# Binding a LytT-Family Response Regulator with a Small Helical Protein

Let me open with a lysine. It sat in a loop of the target, a positive charge at the edge of a surface otherwise rich in aromatic and oily side chains, and any binder landing there had to satisfy both characters at once. The target was a LytT-family response regulator from Spirosomataceae, a member of a family of bacterial proteins that typically switch genes on and off by binding DNA. All structures and binding effects described here were computed, not measured at the bench.

The target's sequence: MNISVQSYAYPTANFKSNFYPAIYTDRKKTQIIIQDIMMLEGDGNYTYVHMINGKKILISKTLKEFCEAFKEYDFARIRKSYLINLNFLKEVNLSIEPYVTMQTGHRIEISRRRKTDFQKQLRSFKQHK

The binder was a minibinder of 68 residues, and this was the first template: SIASLLEELYALIEDEALPEEAKENLREFVRLVREAQREGASEEEIERKARPTITLFEFQKSIMEDEQ

Modelled complex:
Amino acid sequence: MNISVQSYAYPTANFKSNFYPAIYTDRKKTQIIIQDIMMLEGDGNYTYVHMINGKKILISKTLKEFCEAFKEYDFARIRKSYLINLNFLKEVNLSIEPYVTMQTGHRIEISRRRKTDFQKQLRSFKQHK
Amino acid sequence: SIASLLEELYALIEDEALPEEAKENLREFVRLVREAQREGASEEEIERKARPTITLFEFQKSIMEDEQ
């Protein structure tokens, strides 16, 4: 593993070396750093935000609204109710019953209608990483 | 233009719908945009990098509206 403390996106040497996009809630004054989201799970008019550390935060927004807001981030919609962060993908199985396994151990089936688009997104993600 | 982009960002900072923590985060982003400009980044590159963040803060506003 080649983890480095020098992977920041902007050429600045002041108080903060990297900007971390986040959303904030008034409930418990919670900060949701986008890059720390493992996956998003839609539930009608609500979405559960599953953080990589195991926290689960409920937001009154549909998964579709999250998909639109996160379109420029490394997320992929693999089912009607699941938007996953590709940075936390552990395993992909594209057999007859396709699924992903997230680094947390969560296993989520890939819907048949979304399989092709997911494969395109995954190839694009790997080329930019 | 970068002037137009900064104007958009400052309007968000003044928006009472945003929580103060979000405004602090946005002020830090403005500093990074200005630093990139001073270091010679092109307008196209700055706009490309900033647009997702602007979209995120607009989404933040809509979250606050729904929490009322």
């Amino acid at each position: 593993m080649n983890i480095s403390v020098q992977s920041y996106a902007y050429p600045t040497a002041n108080f903060k070396s990297n900007f971390y996009p986040a959303i904030y809630t008034d409930r418990k004054k919670t900060q949701i750093i986008i890059q720390d989201i493992m996956m998003l799970e839609g539930d009608g008019n609500y979405t559960y935000v599953h953080m990589i550390n195991g926290k689960k935060i409920l937001i009154s927004k549909t998964l579709k609204e999250f998909c639109e807001a996160f379109k420029e981030y490394d997320f992929a919609r693999i089912r009607k109710s699941y938007l996953i962060n590709l940075n936390f993908l552990k395993e992909v199985n594209l057999s007859i019953e396709p699924y992903v396994t997230m680094q947390t151990g969560h296993r989520i089936e890939i819907s048949r209608r979304r399989k092709t688009d997911f494969q395109k997104q995954l190839r694009s993600f790997k080329q930019h990483k | 233009s970068i002037a137009s982009l900064l104007e958009e960002l400052y309007a968000l900072i003044e928006d009472e719908a945003l929580p103060e923590e979000a405004k602090e985060n946005l002020r830090e982003f403005v500093r990074l945009v200005r630093e990139a400009q001073r270091e010679g980044a092109s307008e196209e590159e700055i706009e490309r990098k900033a647009r997702p963040t602007i979209t995120l803060f607009e989404f933040q506003k809509s979250i606050m509206e729904d929490e009322q």

That lysine was the target's K61. In the starting model, four residues of the binder's helix 3 met it: F59, S62, I63 and D66, the last through a salt bridge. F59 also lay against the target's F66 and A69, while L56 filled an oily pocket lined by the target's P21, A22, I23, I34 and F70. From helix 2, the binder's N25, F29 and L32 reached the target's F19, and E21, A22 and N25 reached its Y24.

## 1. N25D/F59H

Looking at N25D/F59H, the predicted binding verdict was strongly unfavorable, so the template stood. In the template, N25 on helix 2 touched the target's F19 and Y24, and F59 on helix 3 covered K61, E65, F66 and A69. The mutant gave no placement reliable enough to read new contacts from. My inference is that histidine, more polar than phenylalanine, suited the oily part of that patch less well. The two substitutions came together, so neither could be blamed alone.

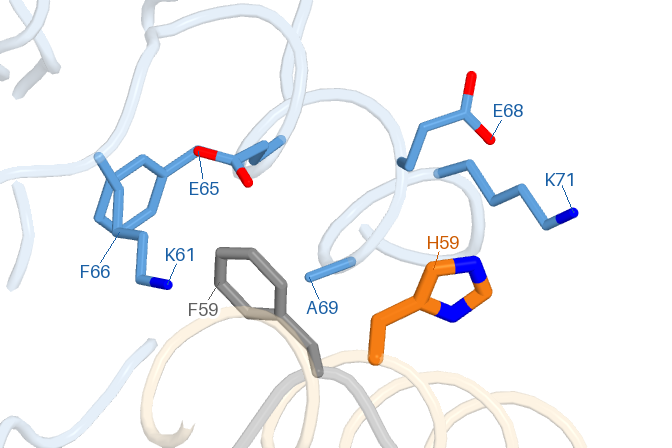
Close-up of F59H, with the old side chain in gray, the new one in orange and the target's K61, E65, F66, E68, A69 and K71 in blue. In every panel, a dashed line is a polar contact in that particular model; the description keeps to bonds found in a majority of the models.

## 2. I63A

I63A was predicted to leave the binder weaker, and the template was kept. I63, on helix 3, had rested against the target's I59 and K61. Alanine kept the K61 contact but lost I59. The binder shifted slightly in the model, and its Q60 gained a hydrogen bond to the backbone of the target's A22, which evidently did not make up the difference. The likely reason is size: alanine offered less oily surface to the target's isoleucine.

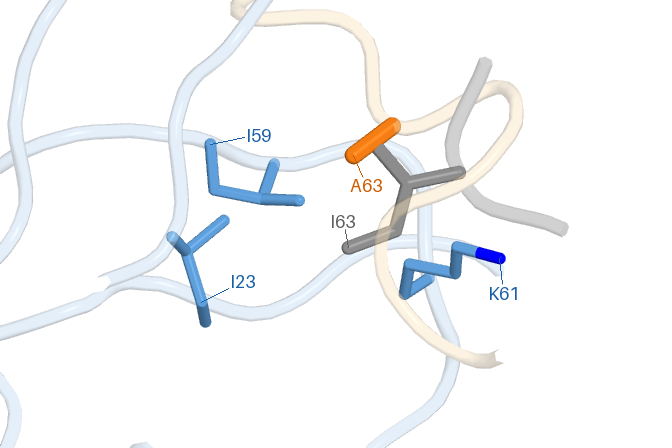
Close-up of I63A with the target's I23, I59 and K61.

## 3. N25V/F59Y

Relative to the template, N25V/F59Y was predicted to weaken the association with the target by a wide margin, and it was not carried forward. The same two positions had changed again, this time to an oily valine on helix 2 and to tyrosine, an aromatic ring with a hydroxyl, on helix 3. Once more the model offered no trustworthy placement, so the fate of the old contacts with the target's F19 and Y24, and with its K61, E65, F66 and A69, was unknown. The contacts could not explain the result, nor could this pair say which substitution mattered more.

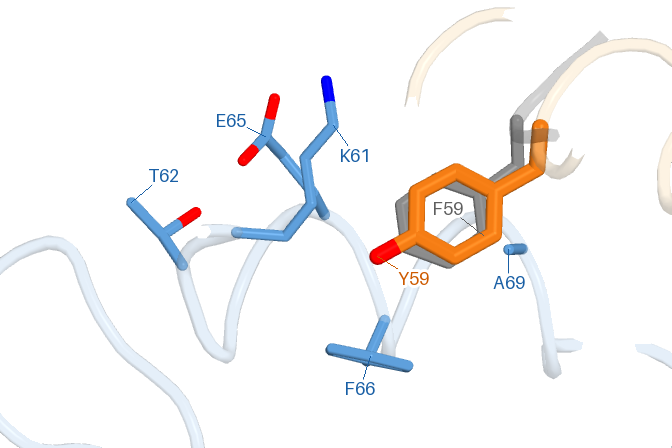
Close-up of F59Y with the target's K61, T62, E65, F66 and A69.

## 4. L56S

It was through L56S alone that this binder was modified, and its predicted affinity for the target fell. The template therefore stayed as it was. L56 sat in the middle of helix 3, buried among the target's P21, A22, I23, I34 and F70. Serine gave up all five and touched only the target's Y73. New contacts appeared elsewhere, including a hydrogen bond from the binder's E67 to the target's T25, but the prediction still went down. A small, polar side chain was probably a poor replacement for leucine in an oily pocket.

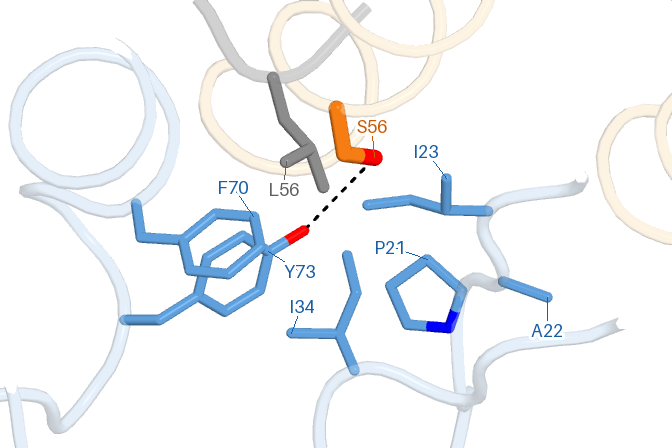
Close-up of L56S with the target's P21, A22, I23, I34, F70 and Y73.

## 5. F29Q

The short version for F29Q: likely better binding, and the mutant became the new template. F29, on helix 2, had lain against the target's F19. Glutamine at first made no lasting contact with the target at all. The binder settled into a shifted position, where the backbone of its A17 hydrogen-bonded to the target's K28 and its P19 met the target's Y24 and K28. In exchange, E21 and A22 let go of Y24, and L32 let go of F19. These contacts did not explain the gain, since the new side chain had no clear partner.

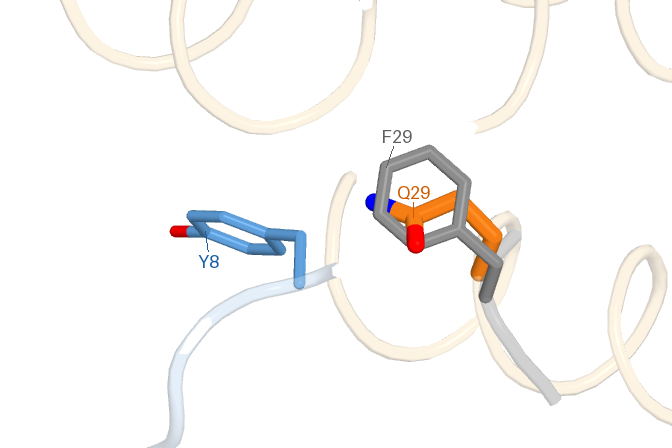
Close-up of F29Q, with the old binder laid onto the new pose and the target's Y8 drawn.

## 6. E67L

Looking at E67L, the predicted verdict was strongly unfavorable, and the F29Q template was retained. E67, near the end of helix 3, was busy in that template: its side chain hydrogen-bonded to the target's T25 and to the backbone of D26 and R27, while its own backbone bonded to R27. Leucine kept only a contact with D26. The binder also shifted, and its A17, P19 and M64 lost their contacts with the target's K28. The plain inference is that leucine's side chain cannot form hydrogen bonds, so it could not replace what the glutamate had been doing.

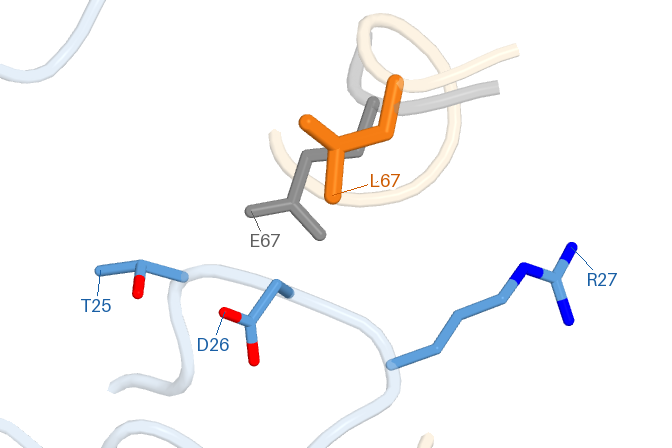
Close-up of E67L with the target's T25, D26 and R27.

## 7. Q60F/S62D

Q60F/S62D was predicted to leave the binder far weaker, and the template did not change. Both positions were on helix 3. Q60 had touched the target's I23 and Y24 and hydrogen-bonded to Y24's backbone, while S62 had hydrogen-bonded to K61. Phenylalanine kept only I23. Aspartate, despite a charge opposite to lysine's, made just a marginal contact with K61 in the shifted model. Losing the glutamine's hydrogen bond, which phenylalanine's side chain cannot make, may have contributed, but the pair left the shares unresolved.

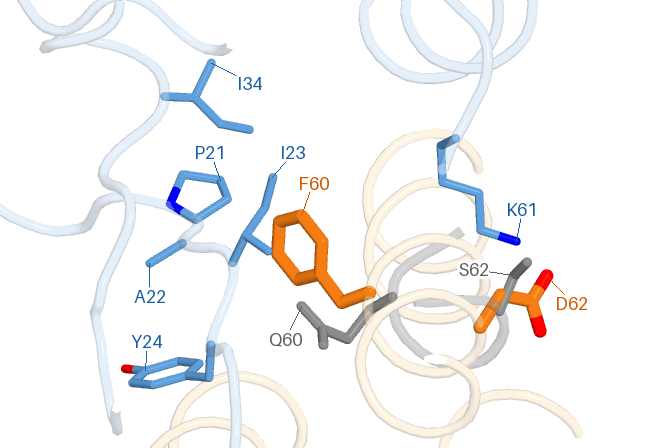
Close-up of Q60F/S62D with the target's P21, A22, I23, Y24, I34 and K61.

## 8. P52H/L56S

Relative to the template, P52H/L56S was predicted to weaken the association with the target severely, and it was set aside. At the start of helix 3, histidine at 52 kept the proline's contact with the target's E72 and added Y73. At 56, serine lost P21, I23 and I34 and had only a slight brush with Y73. The binder moved, and some helix 2 residues found new contacts, A22 and N25 on the target's Y24 and E28 on its N18. Serine's poor match to the oily pocket probably hurt here as it had before; what the histidine did could not be separated out.

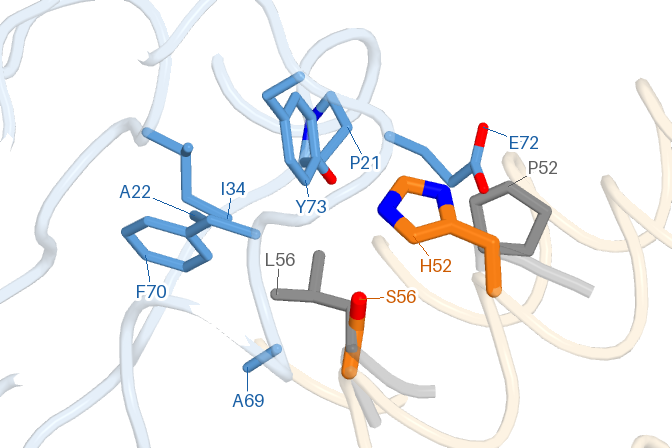
Close-up of P52H/L56S with the target's P21, A22, I34, A69, F70, E72 and Y73.

## 9. T55N

It was through T55N that the binder was modified, and its predicted affinity for the target held steady. With no gain to carry forward, the template remained. T55, on helix 3, had only grazed the target's E68 and A69, and asparagine only grazed K71, although the binder shifted somewhat. A position with so little contact probably had little to lose.

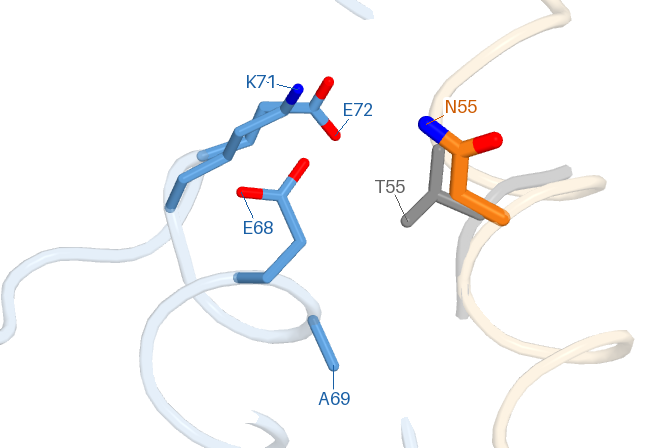
Close-up of T55N with the target's E68, A69, K71 and E72.

## 10. R48K/P52A

The short version for R48K/P52A: likely much better binding, and this mutant became the template, with F29Q still in place. Both substitutions fell at the start of helix 3. R48 had made no lasting contact, whereas K48 lay against the target's E72. P52 had touched E72, and A52 touched both E72 and Y73. As the binder shifted, its E21 and A22 returned to the target's Y24, and N25 hydrogen-bonded to the backbone of A22. Contacts from A17 to K28 and from P19 to Y24 were lost. Attraction between the lysine and the oppositely charged E72 may have helped, though arginine carried the same charge, and the pair never told us which substitution did more.

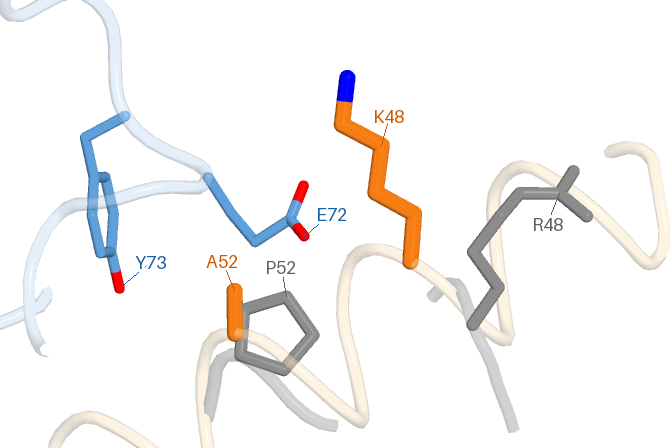
Close-up of R48K/P52A with the target's E72 and Y73.

## 11. E21Q

Looking at E21Q, the predicted verdict was neutral, and the template stayed. E21, on helix 2, rested against the target's Y24, and so did Q21. The binder's D66 lost some of its contact with the target's K61. The negative charge at 21 was apparently not needed for the contact with the tyrosine.

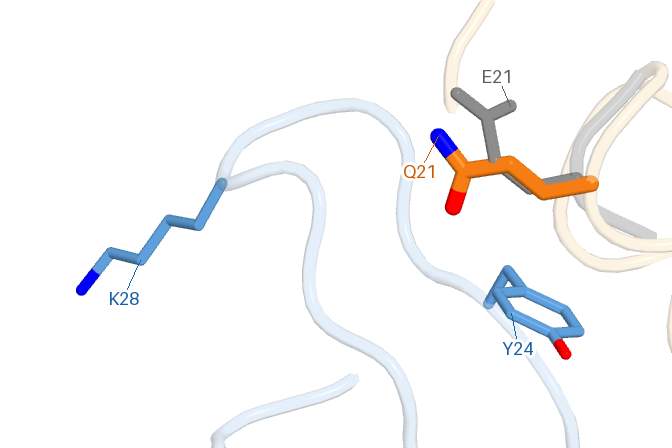
Close-up of E21Q with the target's Y24 and K28.

## 12. K49D

K49D was predicted to leave an equally good binder, so the template was kept. K49, on helix 3, had made only a marginal contact with the target's P21, and D49 made none that lasted. Even reversing the charge cost nothing noticeable, presumably because the side chain had so little to do with the target.

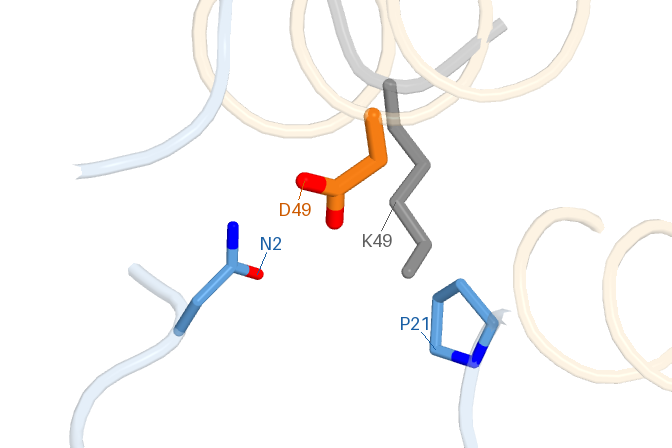
Close-up of K49D with the target's N2 and P21.

## 13. L56F/Q60L

Relative to the template, L56F/Q60L was predicted to weaken the association with the target markedly, and the template held. On helix 3, F56 still reached the target's P21, I34 and F70 and added Y73, but lost I23. L60 kept its contacts with I23 and Y24 but not the hydrogen bond to Y24's backbone. Across on helix 2, the binder's N25 lost its hydrogen bonds to the backbone of the target's N18 and A22. Leucine's inability to replace the glutamine's hydrogen bond was a plausible part of the loss, but the larger ring at 56 could not be ruled out.

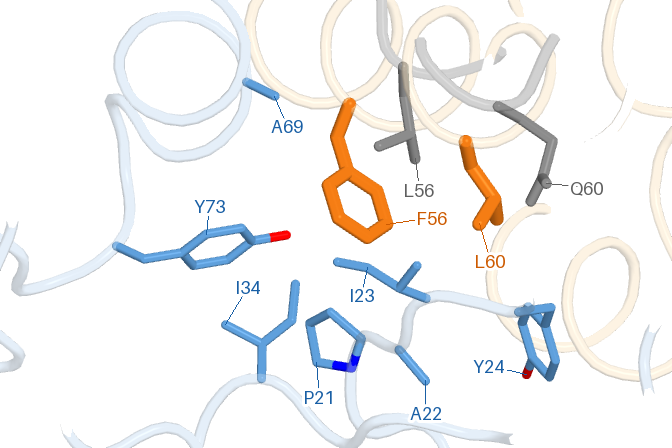
Close-up of L56F/Q60L with the target's P21, A22, I23, Y24, I34, A69 and Y73.

## 14. L32T/F59Y

It was through L32T/F59Y that the binder was modified, and its predicted affinity for the target fell. The template was unchanged. Here Y59 kept every contact F59 had made, with the target's K61, E65, F66 and A69. On helix 2, however, T32 lost L32's contact with F19. A new salt bridge from the binder's R51 to the target's E72 did not rescue the prediction. Threonine, smaller and more polar, was probably a weaker partner for the phenylalanine, though the tyrosine may have cost something too.

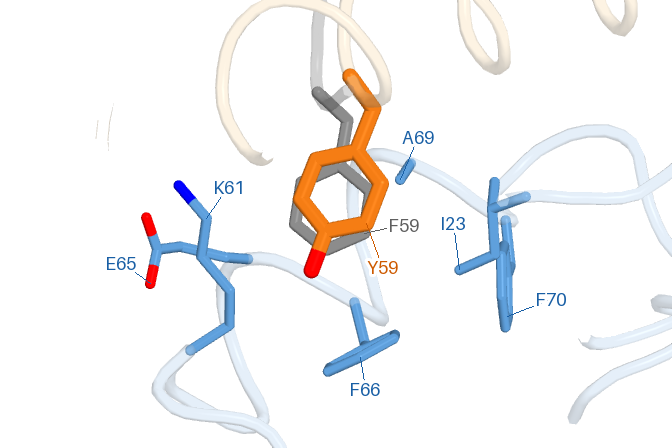
Close-up of F59Y with the target's I23, K61, E65, F66, A69 and F70.

## 15. E21S/E24Q

The short version for E21S/E24Q: likely no change in binding, and the template stayed put. Both residues were on helix 2. S21 still rested against the target's Y24, and Q24, like E24, made only a glancing contact with N18. The binder's M64 lost its contact with D26. With the local contacts essentially preserved, removing two negative charges seemed to matter little.

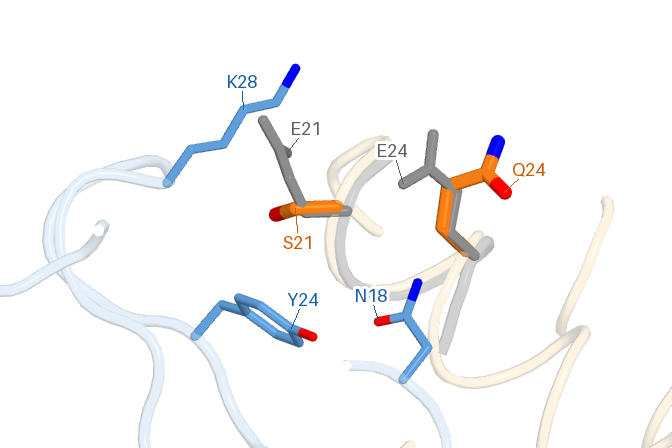
Close-up of E21S/E24Q with the target's N18, Y24 and K28.

## 16. Q29L

Looking at Q29L, the predicted verdict was strongly unfavorable, and the template was retained. By this stage Q29, on helix 2, hydrogen-bonded to the backbone of the target's N18 and F19 and touched P21. L29 exchanged all of that for contact with F19. The neighboring N25 also lost its hydrogen bonds to the backbone of N18 and A22. The likely reason is that leucine's side chain could not make the hydrogen bonds that glutamine had made.

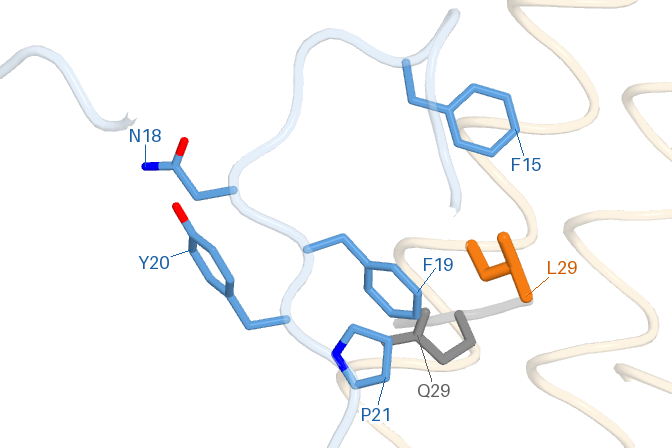
Close-up of Q29L with the target's F15, N18, F19, Y20 and P21.

## The final design

The best design overall was the template carrying F29Q, R48K and P52A, predicted to bind far better than the starting design: SIASLLEELYALIEDEALPEEAKENLREQVRLVREAQREGASEEEIEKKARATITLFEFQKSIMEDEQ

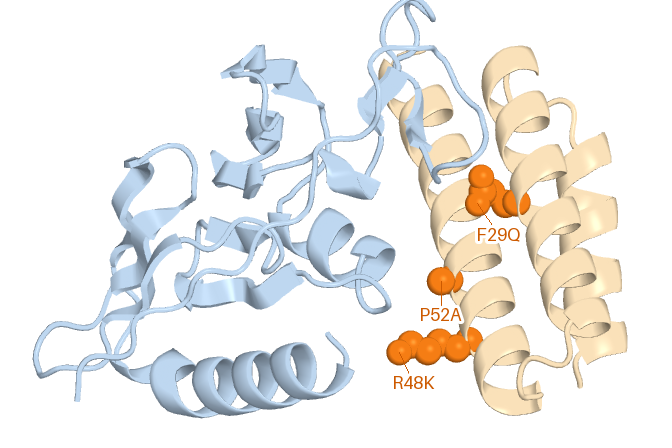
The whole final complex, with the target in pale blue, the binder in pale orange and the side chains that differ from the start as orange spheres.

## What this target wants from a binder

The predictions favored an oily core on helix 3. Leucine at 56 suited the pocket formed by the target's P21, I23, I34 and F70; serine there was worse alone, and phenylalanine failed only in company with Q60L. Isoleucine at 63 was preferred to alanine. Phenylalanine at 59 looked worth keeping beside the target's K61, F66 and A69, but its replacements always came with a second substitution, so that advice is tentative. The same caution applies to L32 against the target's F19.

Around that core, the predictions favored side chains able to hydrogen-bond. Glutamine at 29 outdid both phenylalanine and leucine, and glutamate at 67 was strongly preferred to leucine near the target's T25 and D26. Q60, N25 and S62 probably belonged in this group, though none was tested alone. Lysine at 48 with alanine at 52 suited the target's E72 and Y73 as a pair.

Positions 21, 49 and 55 tolerated the changes tried, and 24 did so alongside 21, leaving room to adjust other properties. What the predictions advised against was putting small polar residues into the oily pocket, or oily ones where a side chain was hydrogen-bonding to the target.